User: The target is a HAD family phosphatase from an Acidobacteriota bacterium, possibly just one domain of it: MPLSGVVFDFDGVLADSEPLHLRAFQQALAPCHITLAANDYYERYLGFDDVGVFRAVARDGRWELTEATLAELVTVKGKRFDELAKQGAALFPGAADAVRRIAGWVPVAIASGALRAEIETLLSTTGLRRHFKTVVASGDTPRSKPSPDPYARAVDLLRPFTATAGLDPDGCFVAIEDSNWGIESALAAGLRCIGIAHTYPAETLRDAHLVLPSIDRLDIEQARQACEDP

The starting binder is a nanobody: QVQLQESGGGLVQAGGSLRLSCTYSGQTDDILKFGWFRQAPGKERETVATIYAISGYTQYADAVKGRFTISRDNAKDTVYLEMNSLKPEDTAVYYCASRGWSWPPGGFNNWGQGTQVTVSS

Folding the sequences together gives this model.
């Protein structure tokens, strides 16, 4: 099936930011005397957006989380992340070049559980924003990953651009993901998927159609290969 | 809660065909994907095939590729497993399962009771 577009995850694919998210969550929870262990974050919570993480942590820890407290925690986490990101948030090596190479062939988008402000700031400061037709961020869909909602929305928003570019709007869309949460979300939405072994070992990503050791290995050939057969 | 009920199991000769059905009901808006699993006596339960509820994307175990087909009829709230070219090693209890999108990765949270498939040589 011909390649019609690519949808990138943000954290763990383009942005080397997951450790900063973890630290920001920990700092937001510390005044509540709640500990979020790194192992729990990566094993249980990585696939959720910020709201989902706080709700899941509260559920698992059996403490009461009101809507007012949730809103406050999300705000505080956002401020802590912004402070940490100013000290050193960066793209993975080769991420910018991979985006530029792919965007020369097909429309590209982001589908992420990160806050829009976080995504837009990094894309603006690195000069990548102009390559993306759209960004689907936390809160843009009713449900977060592994629900199909974020990727389904990203594809819907890309379809007019694929048609304008002379590509098949019902063709093959490829997700670029680093986690099983994201791979399931993409597959549930009908995308093909390339796994990037930035966060987890490659063998854990085997549900993806193709697995690469790092984003710098991604070129149009890999995206087209993910669209080939069953 | 999602309820699942399998049917269509039975005895069949090697080389034969059989279609299993799994009817589902309850809170079906939450379903990310369905799966067919099987367990032979003395062995661990294994994945046979899965289908994503919305996209219809399917995955198969290597042992059944090209012989088995998973499909879904939304109008009948039913998932099928079409089994062709059956072999004696396909003998097992077959289970239908579903996974909700809010459920943690790596597991299915709703299970049927199972249906016996026996392939005689």
């Amino acid at each position: 099936m011909p390649l019609s577009g690519v949808v990138f995850d943000f954290d763990g694919v383009l942005a080397d930011s997951e450790p900063l998210h973890l630290r920001a969550f920990q700092q937001a929870l510390a005044p509540c005397h709640i500990t979020l262990a790194a192992n729990d974050y990566y094993e249980r919570y990585l696939g959720f957006d910020d709201v989902g993480v706080f709700r899941a942590v509260a559920r698992d820890g059996r403490w009461e989380l009101t809507e007012a407290t949730l809103a406050e925690l999300v705000t505080v986490k956002g401020k802590r992340f912004d402070e940490l990101a100013k000290q050193g948030a960066a793209l993975f090596p080769g991420a910018a070049d991979a985006v530029r190479r792919i965007a020369g062939w097909v429309p590209v988008a982001i589908a992420s559980g990160a806050l829009r402000a976080e995504i837009e700031t990094l894309l603006s400061t690195t000069g990548l924003r102009r390559h993306f037709k759209t960004v689907v961020a936390s809160g843009d869909t009713p449900r977060s990953k592994p629900s199909p909602d974020p990727y389904a929305r990203a594809v819907d928003l890309l379809r007019p651009f694929t048609a304008t570019a002379g590509l098949d709007p019902d063709g093959c869309f490829v997700a670029i993901e680093d986690s099983n949460w994201g791979i399931e979300s993409a597959l549930a939405a009908g995308l093909r998927c390339i796994g990037i072994a930035h966060t987890y070992p490659a063998e854990t990503l085997r549900d993806a159609h193709l697995v690469l050791p790092s984003i710098d290995r991604l070129d149009i050939e890999q995206a087209r290969q993910a669209c080939e057969d069953p | 809660q999602v309820q699942l009920q399998e049917s269509g199991g039975g005895l069949v000769q090697a080389g034969g065909s059989l279609r299993l059905s799994c009817t589902y009901s309850g809170q079906t808006d939450d379903i990310l994907k369905f799966g067919w699993f099987r367990q032979a006596p003395g062995k661990e339960r294994e994945t046979v095939a899965t289908i994503y509820a919305i996209s219809g994307y399917t995955q198969y175990a290597d042992a059944v590729k090209g012989r088995f087909t998973i499909s879904r009829d939304n109008a009948k709230d039913t998932v099928y497993l079409e089994m062709n070219s059956l072999k004696p090693e396909d003998t097992a209890v077959y289970y239908c399962a579903s996974r909700g999108w809010s459920w943690p990765p790596g597991g299915f949270n709703n299970w049927g009771q199972g249906t016996q498939v026996t392939v005689s040589s």

Where does it sit?

Expert: Its CDR loops meet target helix residues Trp181, Glu184, Leu187 and Ala188, and loop residues Arg143, Ser147 and His209. Numbering is sequential along each chain, not by antibody convention. All structures and binding effects here are computed judgments of the interface, not measurements. Each variant is built on and compared with the incumbent, the best design so far.

User: Is it true, as my colleague thinks, that L32F+I54L changes binding?

Expert: Yes, it is predicted to bind far more weakly. In CDR1, Leu32 rests against target Glu184, while CDR2's Ile54 only grazes target Pro148 and Ala188. The variant has no reliable placement, and either replacement could be responsible.

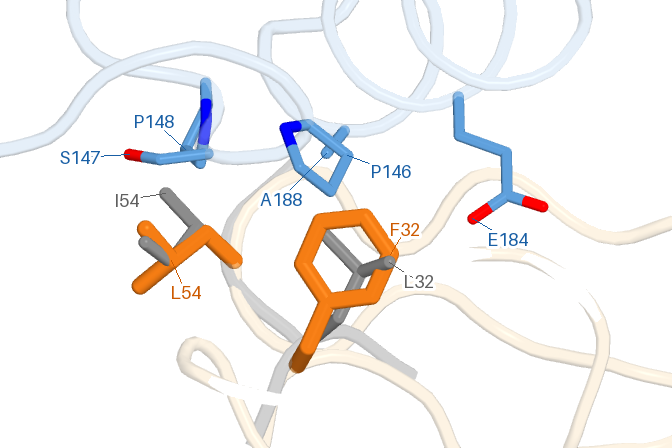
L32F+I54L near target Pro146, Pro148, Glu184 and Ala188, with old side chains gray, new ones orange and target residues blue. In every panel, a dashed line is a polar contact in that particular model; a bond that most other predictions lack is treated as absent in the text.

User: Is Y52I+Y57V likely to strengthen binding?

Expert: No, it probably weakens it greatly. Both CDR2 tyrosines lie against target Leu187; Tyr52 also covers Ala188, and Tyr57 packs against and hydrogen-bonds to His209. No dependable pose remains, perhaps because the smaller aliphatic side chains offer neither broad rings nor a hydroxyl.

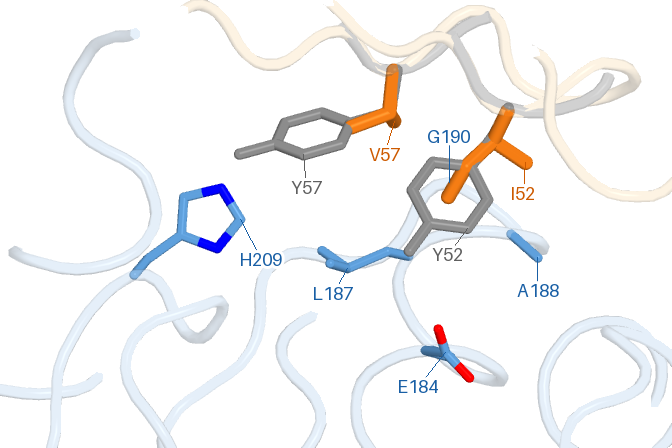
Y52I+Y57V laid onto the earlier design's pose, near target Leu187, Ala188 and His209.

User: Does G100S bind more tightly or more loosely than the incumbent?

Expert: More tightly, by prediction, so it becomes the incumbent. Neither glycine nor serine at this CDR3 position holds a steady target contact, but binder Pro105 gains packing against target Glu184. Serine may act indirectly by restricting the loop's flexibility.

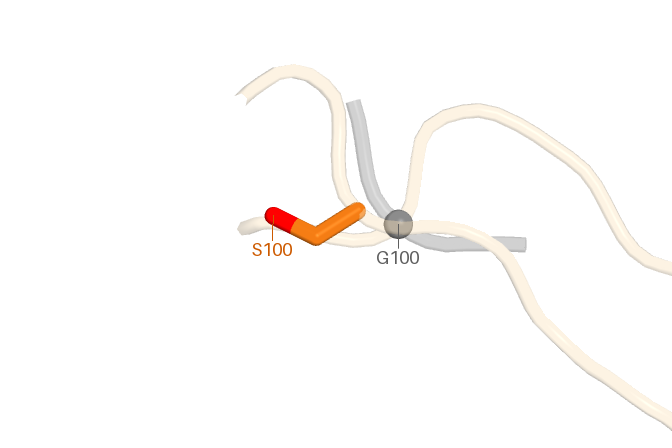
G100S, with no target residue close enough to draw.

User: What's the binding verdict on P105N?

Expert: Indifferent: no real change is predicted, so proline stays. In CDR3, Pro105 nestles against target Asn180, Trp181 and Glu184, whereas asparagine makes no lasting contact. The contacts don't explain why that loss costs so little.

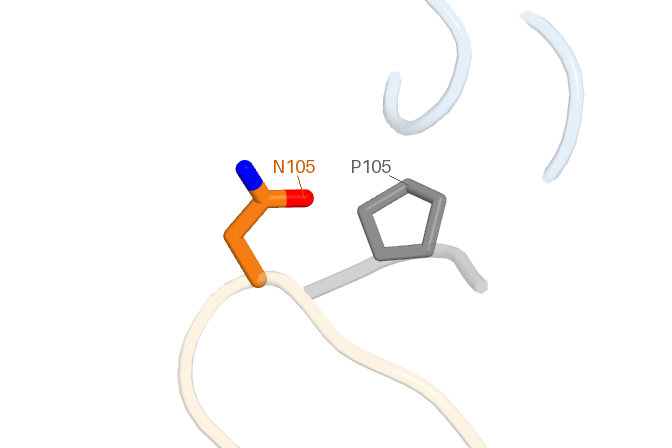
P105N, with the old binder laid onto the new pose and no target residue close enough to draw.

User: What's the binding outcome of S102H?

Expert: A predicted improvement, and it is carried forward. Ser102 in CDR3 merely brushes target Phe48, while His102 hydrogen-bonds to target Arg59. The bond uses the binder's backbone, so histidine may help by positioning the loop.

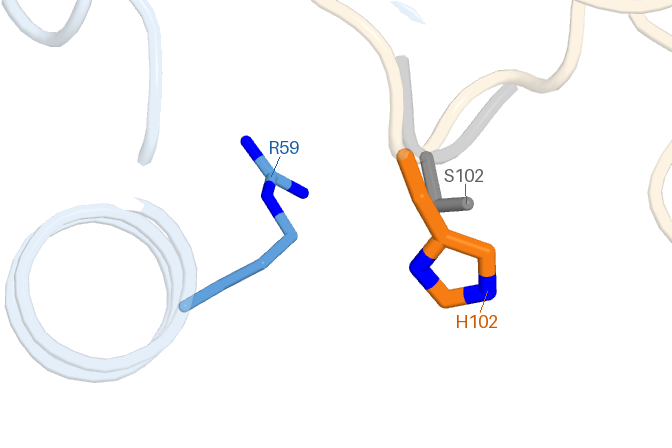
S102H beside target Arg59.

User: How would binding shift if the binder took on L32A?

Expert: It would likely weaken sharply. Leu32 now fits against target Pro146 and Glu184, and with alanine the complex cannot be placed with confidence. A methyl group is presumably too short to fill that space.

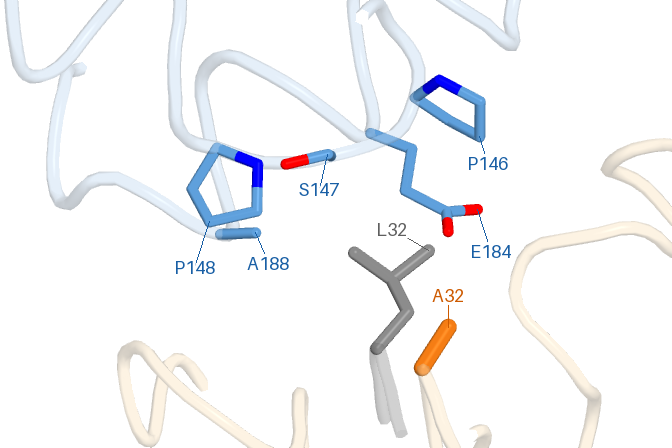
L32A near target Pro146, Glu184 and Ala188.

User: My colleague thinks Y52W+P104K binds differently from the incumbent. Is that true?

Expert: Yes, modelled binding is far poorer. Binder Tyr52 spans target Glu184, Leu187 and Ala188, and CDR3's Pro104 leans on target Trp181. The variant finds no convincing pose. Tryptophan may crowd the helix, or lysine may loosen the loop; the pair leaves this open.

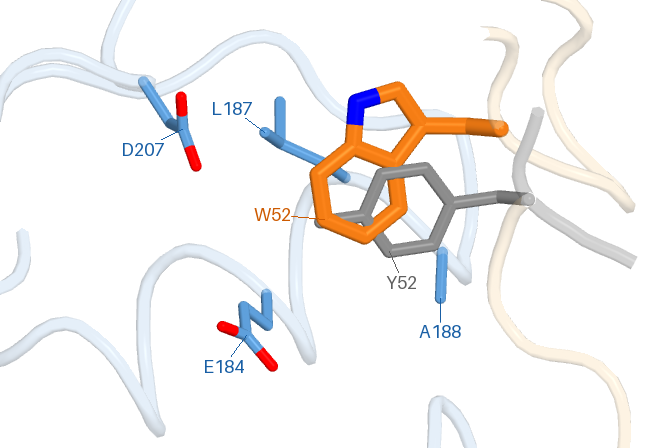
Y52W near target Glu184, Leu187, Ala188 and Asp207.

User: Is Y52H alone likely to strengthen binding?

Expert: No, it probably weakens it greatly. Tyrosine's packing on the same three helix residues gives way to an uncertain pose. Histidine is smaller and more polar, and since isoleucine and tryptophan also appear only in much weaker variants, this patch seems to suit tyrosine's particular size and shape.

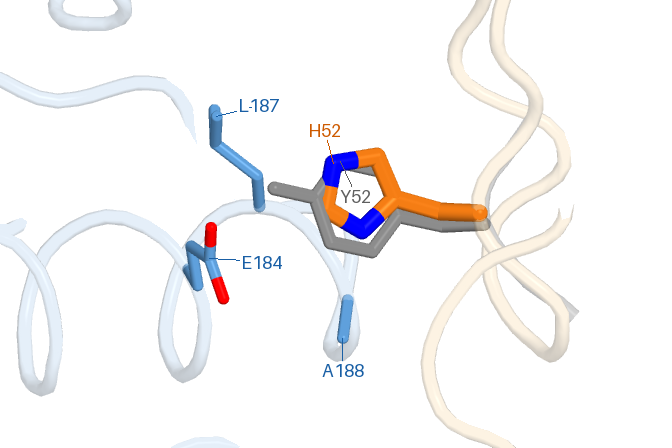
Y52H against target Glu184, Leu187 and Ala188.

User: Does I54S+G107E bind more tightly or more loosely?

Expert: More tightly, in the prediction, and both replacements join the incumbent. Ile54 skims target Arg143, Pro148 and Ala188, and serine still skims the latter two. In CDR3, Gly107 has no steady partner, but glutamate forms a salt bridge with target Arg44. That charge pairing is a plausible cause, though neither replacement is tested alone.

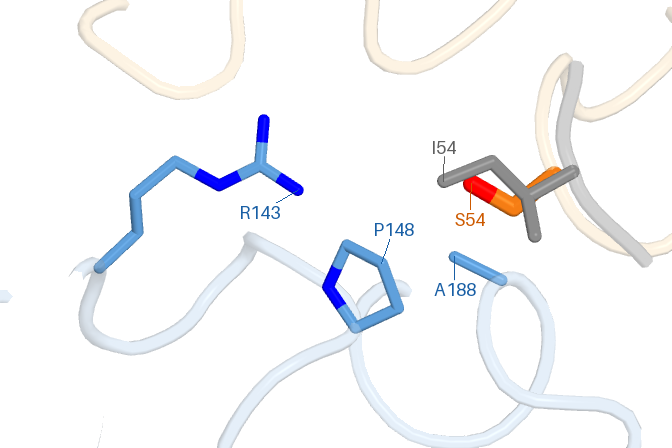
I54S near target Arg143, Pro148 and Ala188.

User: What's the verdict on L32F+S55N?

Expert: Unfavorable: weaker predicted binding. Phe32 keeps leucine's contacts and adds target Ala188. In CDR2, Ser55 hydrogen-bonds to the target backbone at Leu187 and, through its own backbone, at Ala188; asparagine also bonds to both. However, binder Tyr57 loses its packing on target His209, and binder Trp101 its packing on target Ser147. The bulkier pair may nudge the binder out of position.

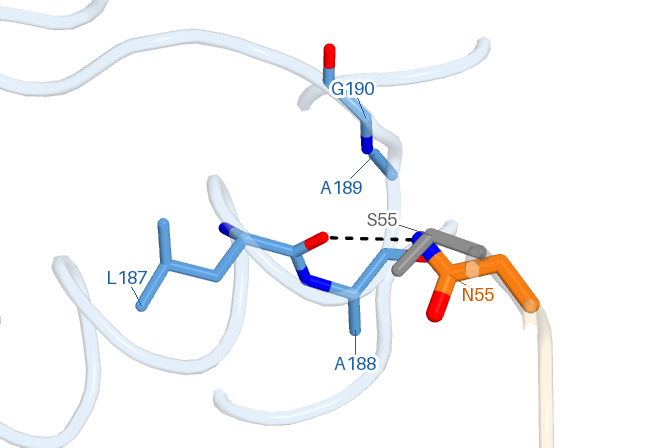
S55N beside target Leu187, Ala188, Ala189 and Gly190.

User: What's the outcome of E107D?

Expert: No meaningful shift is predicted, and glutamate stays. The shorter aspartate keeps the salt bridge to target Arg44, suggesting that charge matters more than reach here.

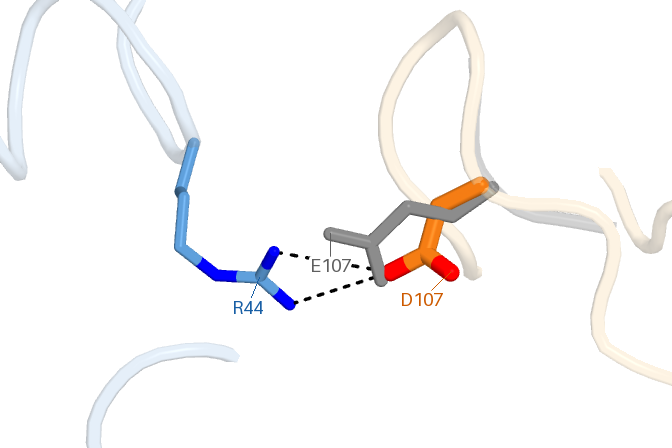
E107D beside target Arg44.

User: How would binding shift with S54A?

Expert: It would probably not shift, so serine remains. Both side chains only graze target Pro148 and Ala188, and the hydroxyl appears dispensable.

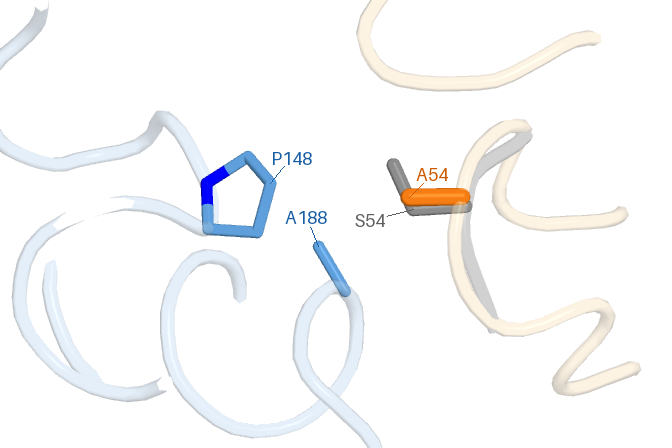
S54A near target Pro148 and Ala188.

User: Is my colleague right that R99D+H102T alters binding?

Expert: Yes, it is predicted to be far weaker. In CDR3, Arg99 forms a salt bridge with target Glu184, and His102 has its backbone bond to target Arg59. No trustworthy pose survives. Aspartate would put like charges together, a likely penalty, but threonine's share cannot be separated.

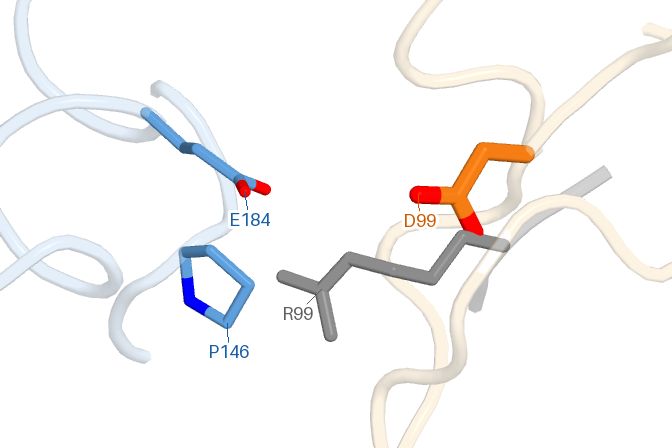
R99D near target Pro146 and Glu184.

User: Is S54R likely to strengthen binding?

Expert: No, it is probably neutral, and serine is kept. Arginine turns a glancing touch on target Pro148 into real packing, to no evident benefit. This position seems to have room for quite different side chains.

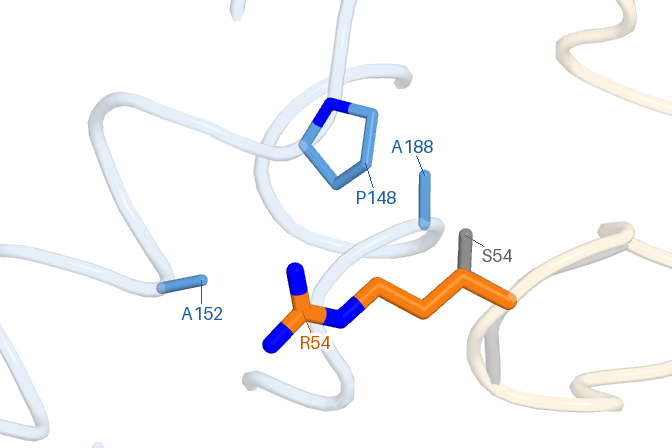
S54R near target Pro148, Ala152 and Ala188.

User: Does S54Y+W101N bind more tightly or more loosely?

Expert: Far more loosely, as modelled. Tyr54 packs against target Pro148, and binder Ser55 gains a hydrogen bond to the backbone of target Ala188. But where CDR3's Trp101 covers target Arg143, Pro146 and Ser147, asparagine reaches only Ser147. Given the tolerance at position 54, losing the large ring is the likelier cause, though this is not isolated.

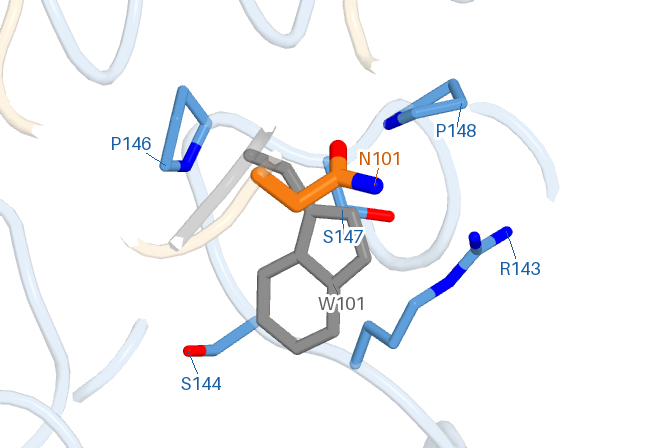
W101N beside target Arg143, Pro146 and Ser147.

User: Which design comes out best overall?

Expert: The one carrying I54S+G100S+S102H+G107E, which has a confidently modelled interface and is predicted to bind far better than the start: QVQLQESGGGLVQAGGSLRLSCTYSGQTDDILKFGWFRQAPGKERETVATIYASSGYTQYADAVKGRFTISRDNAKDTVYLEMNSLKPEDTAVYYCASRSWHWPPGEFNNWGQGTQVTVSS

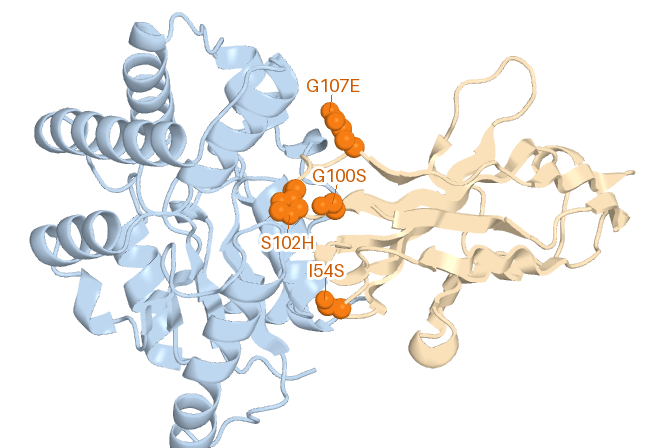
The final complex, with the target pale blue, the binder pale orange and side chains that differ from the start as orange spheres.

User: What does this target want from a binder?

Expert: The predictions favor a close fit around target Glu184, Leu187 and Ala188. On the binder, that means leucine at 32, tyrosine at 52, a small serine at 55 bonding to the target backbone, and tyrosine at 57 reaching target His209. They also favor complementary charges: binder Lys33 and Arg99 for target Glu184, and either acidic residue at 107 for target Arg44.

In CDR3, they favor serine at 100, tryptophan at 101 across the target's Arg143 to Ser147 loop, and histidine at 102 near target Arg59. Binder position 54 accepts serine, alanine or arginine, and 105 tolerates asparagine.

They argue against shrinking Leu32 or replacing Tyr52. On the evidence of paired replacements only, they also discourage enlarging 32 and 55 together, removing the rings at 57 or 101, and placing an acid at 99.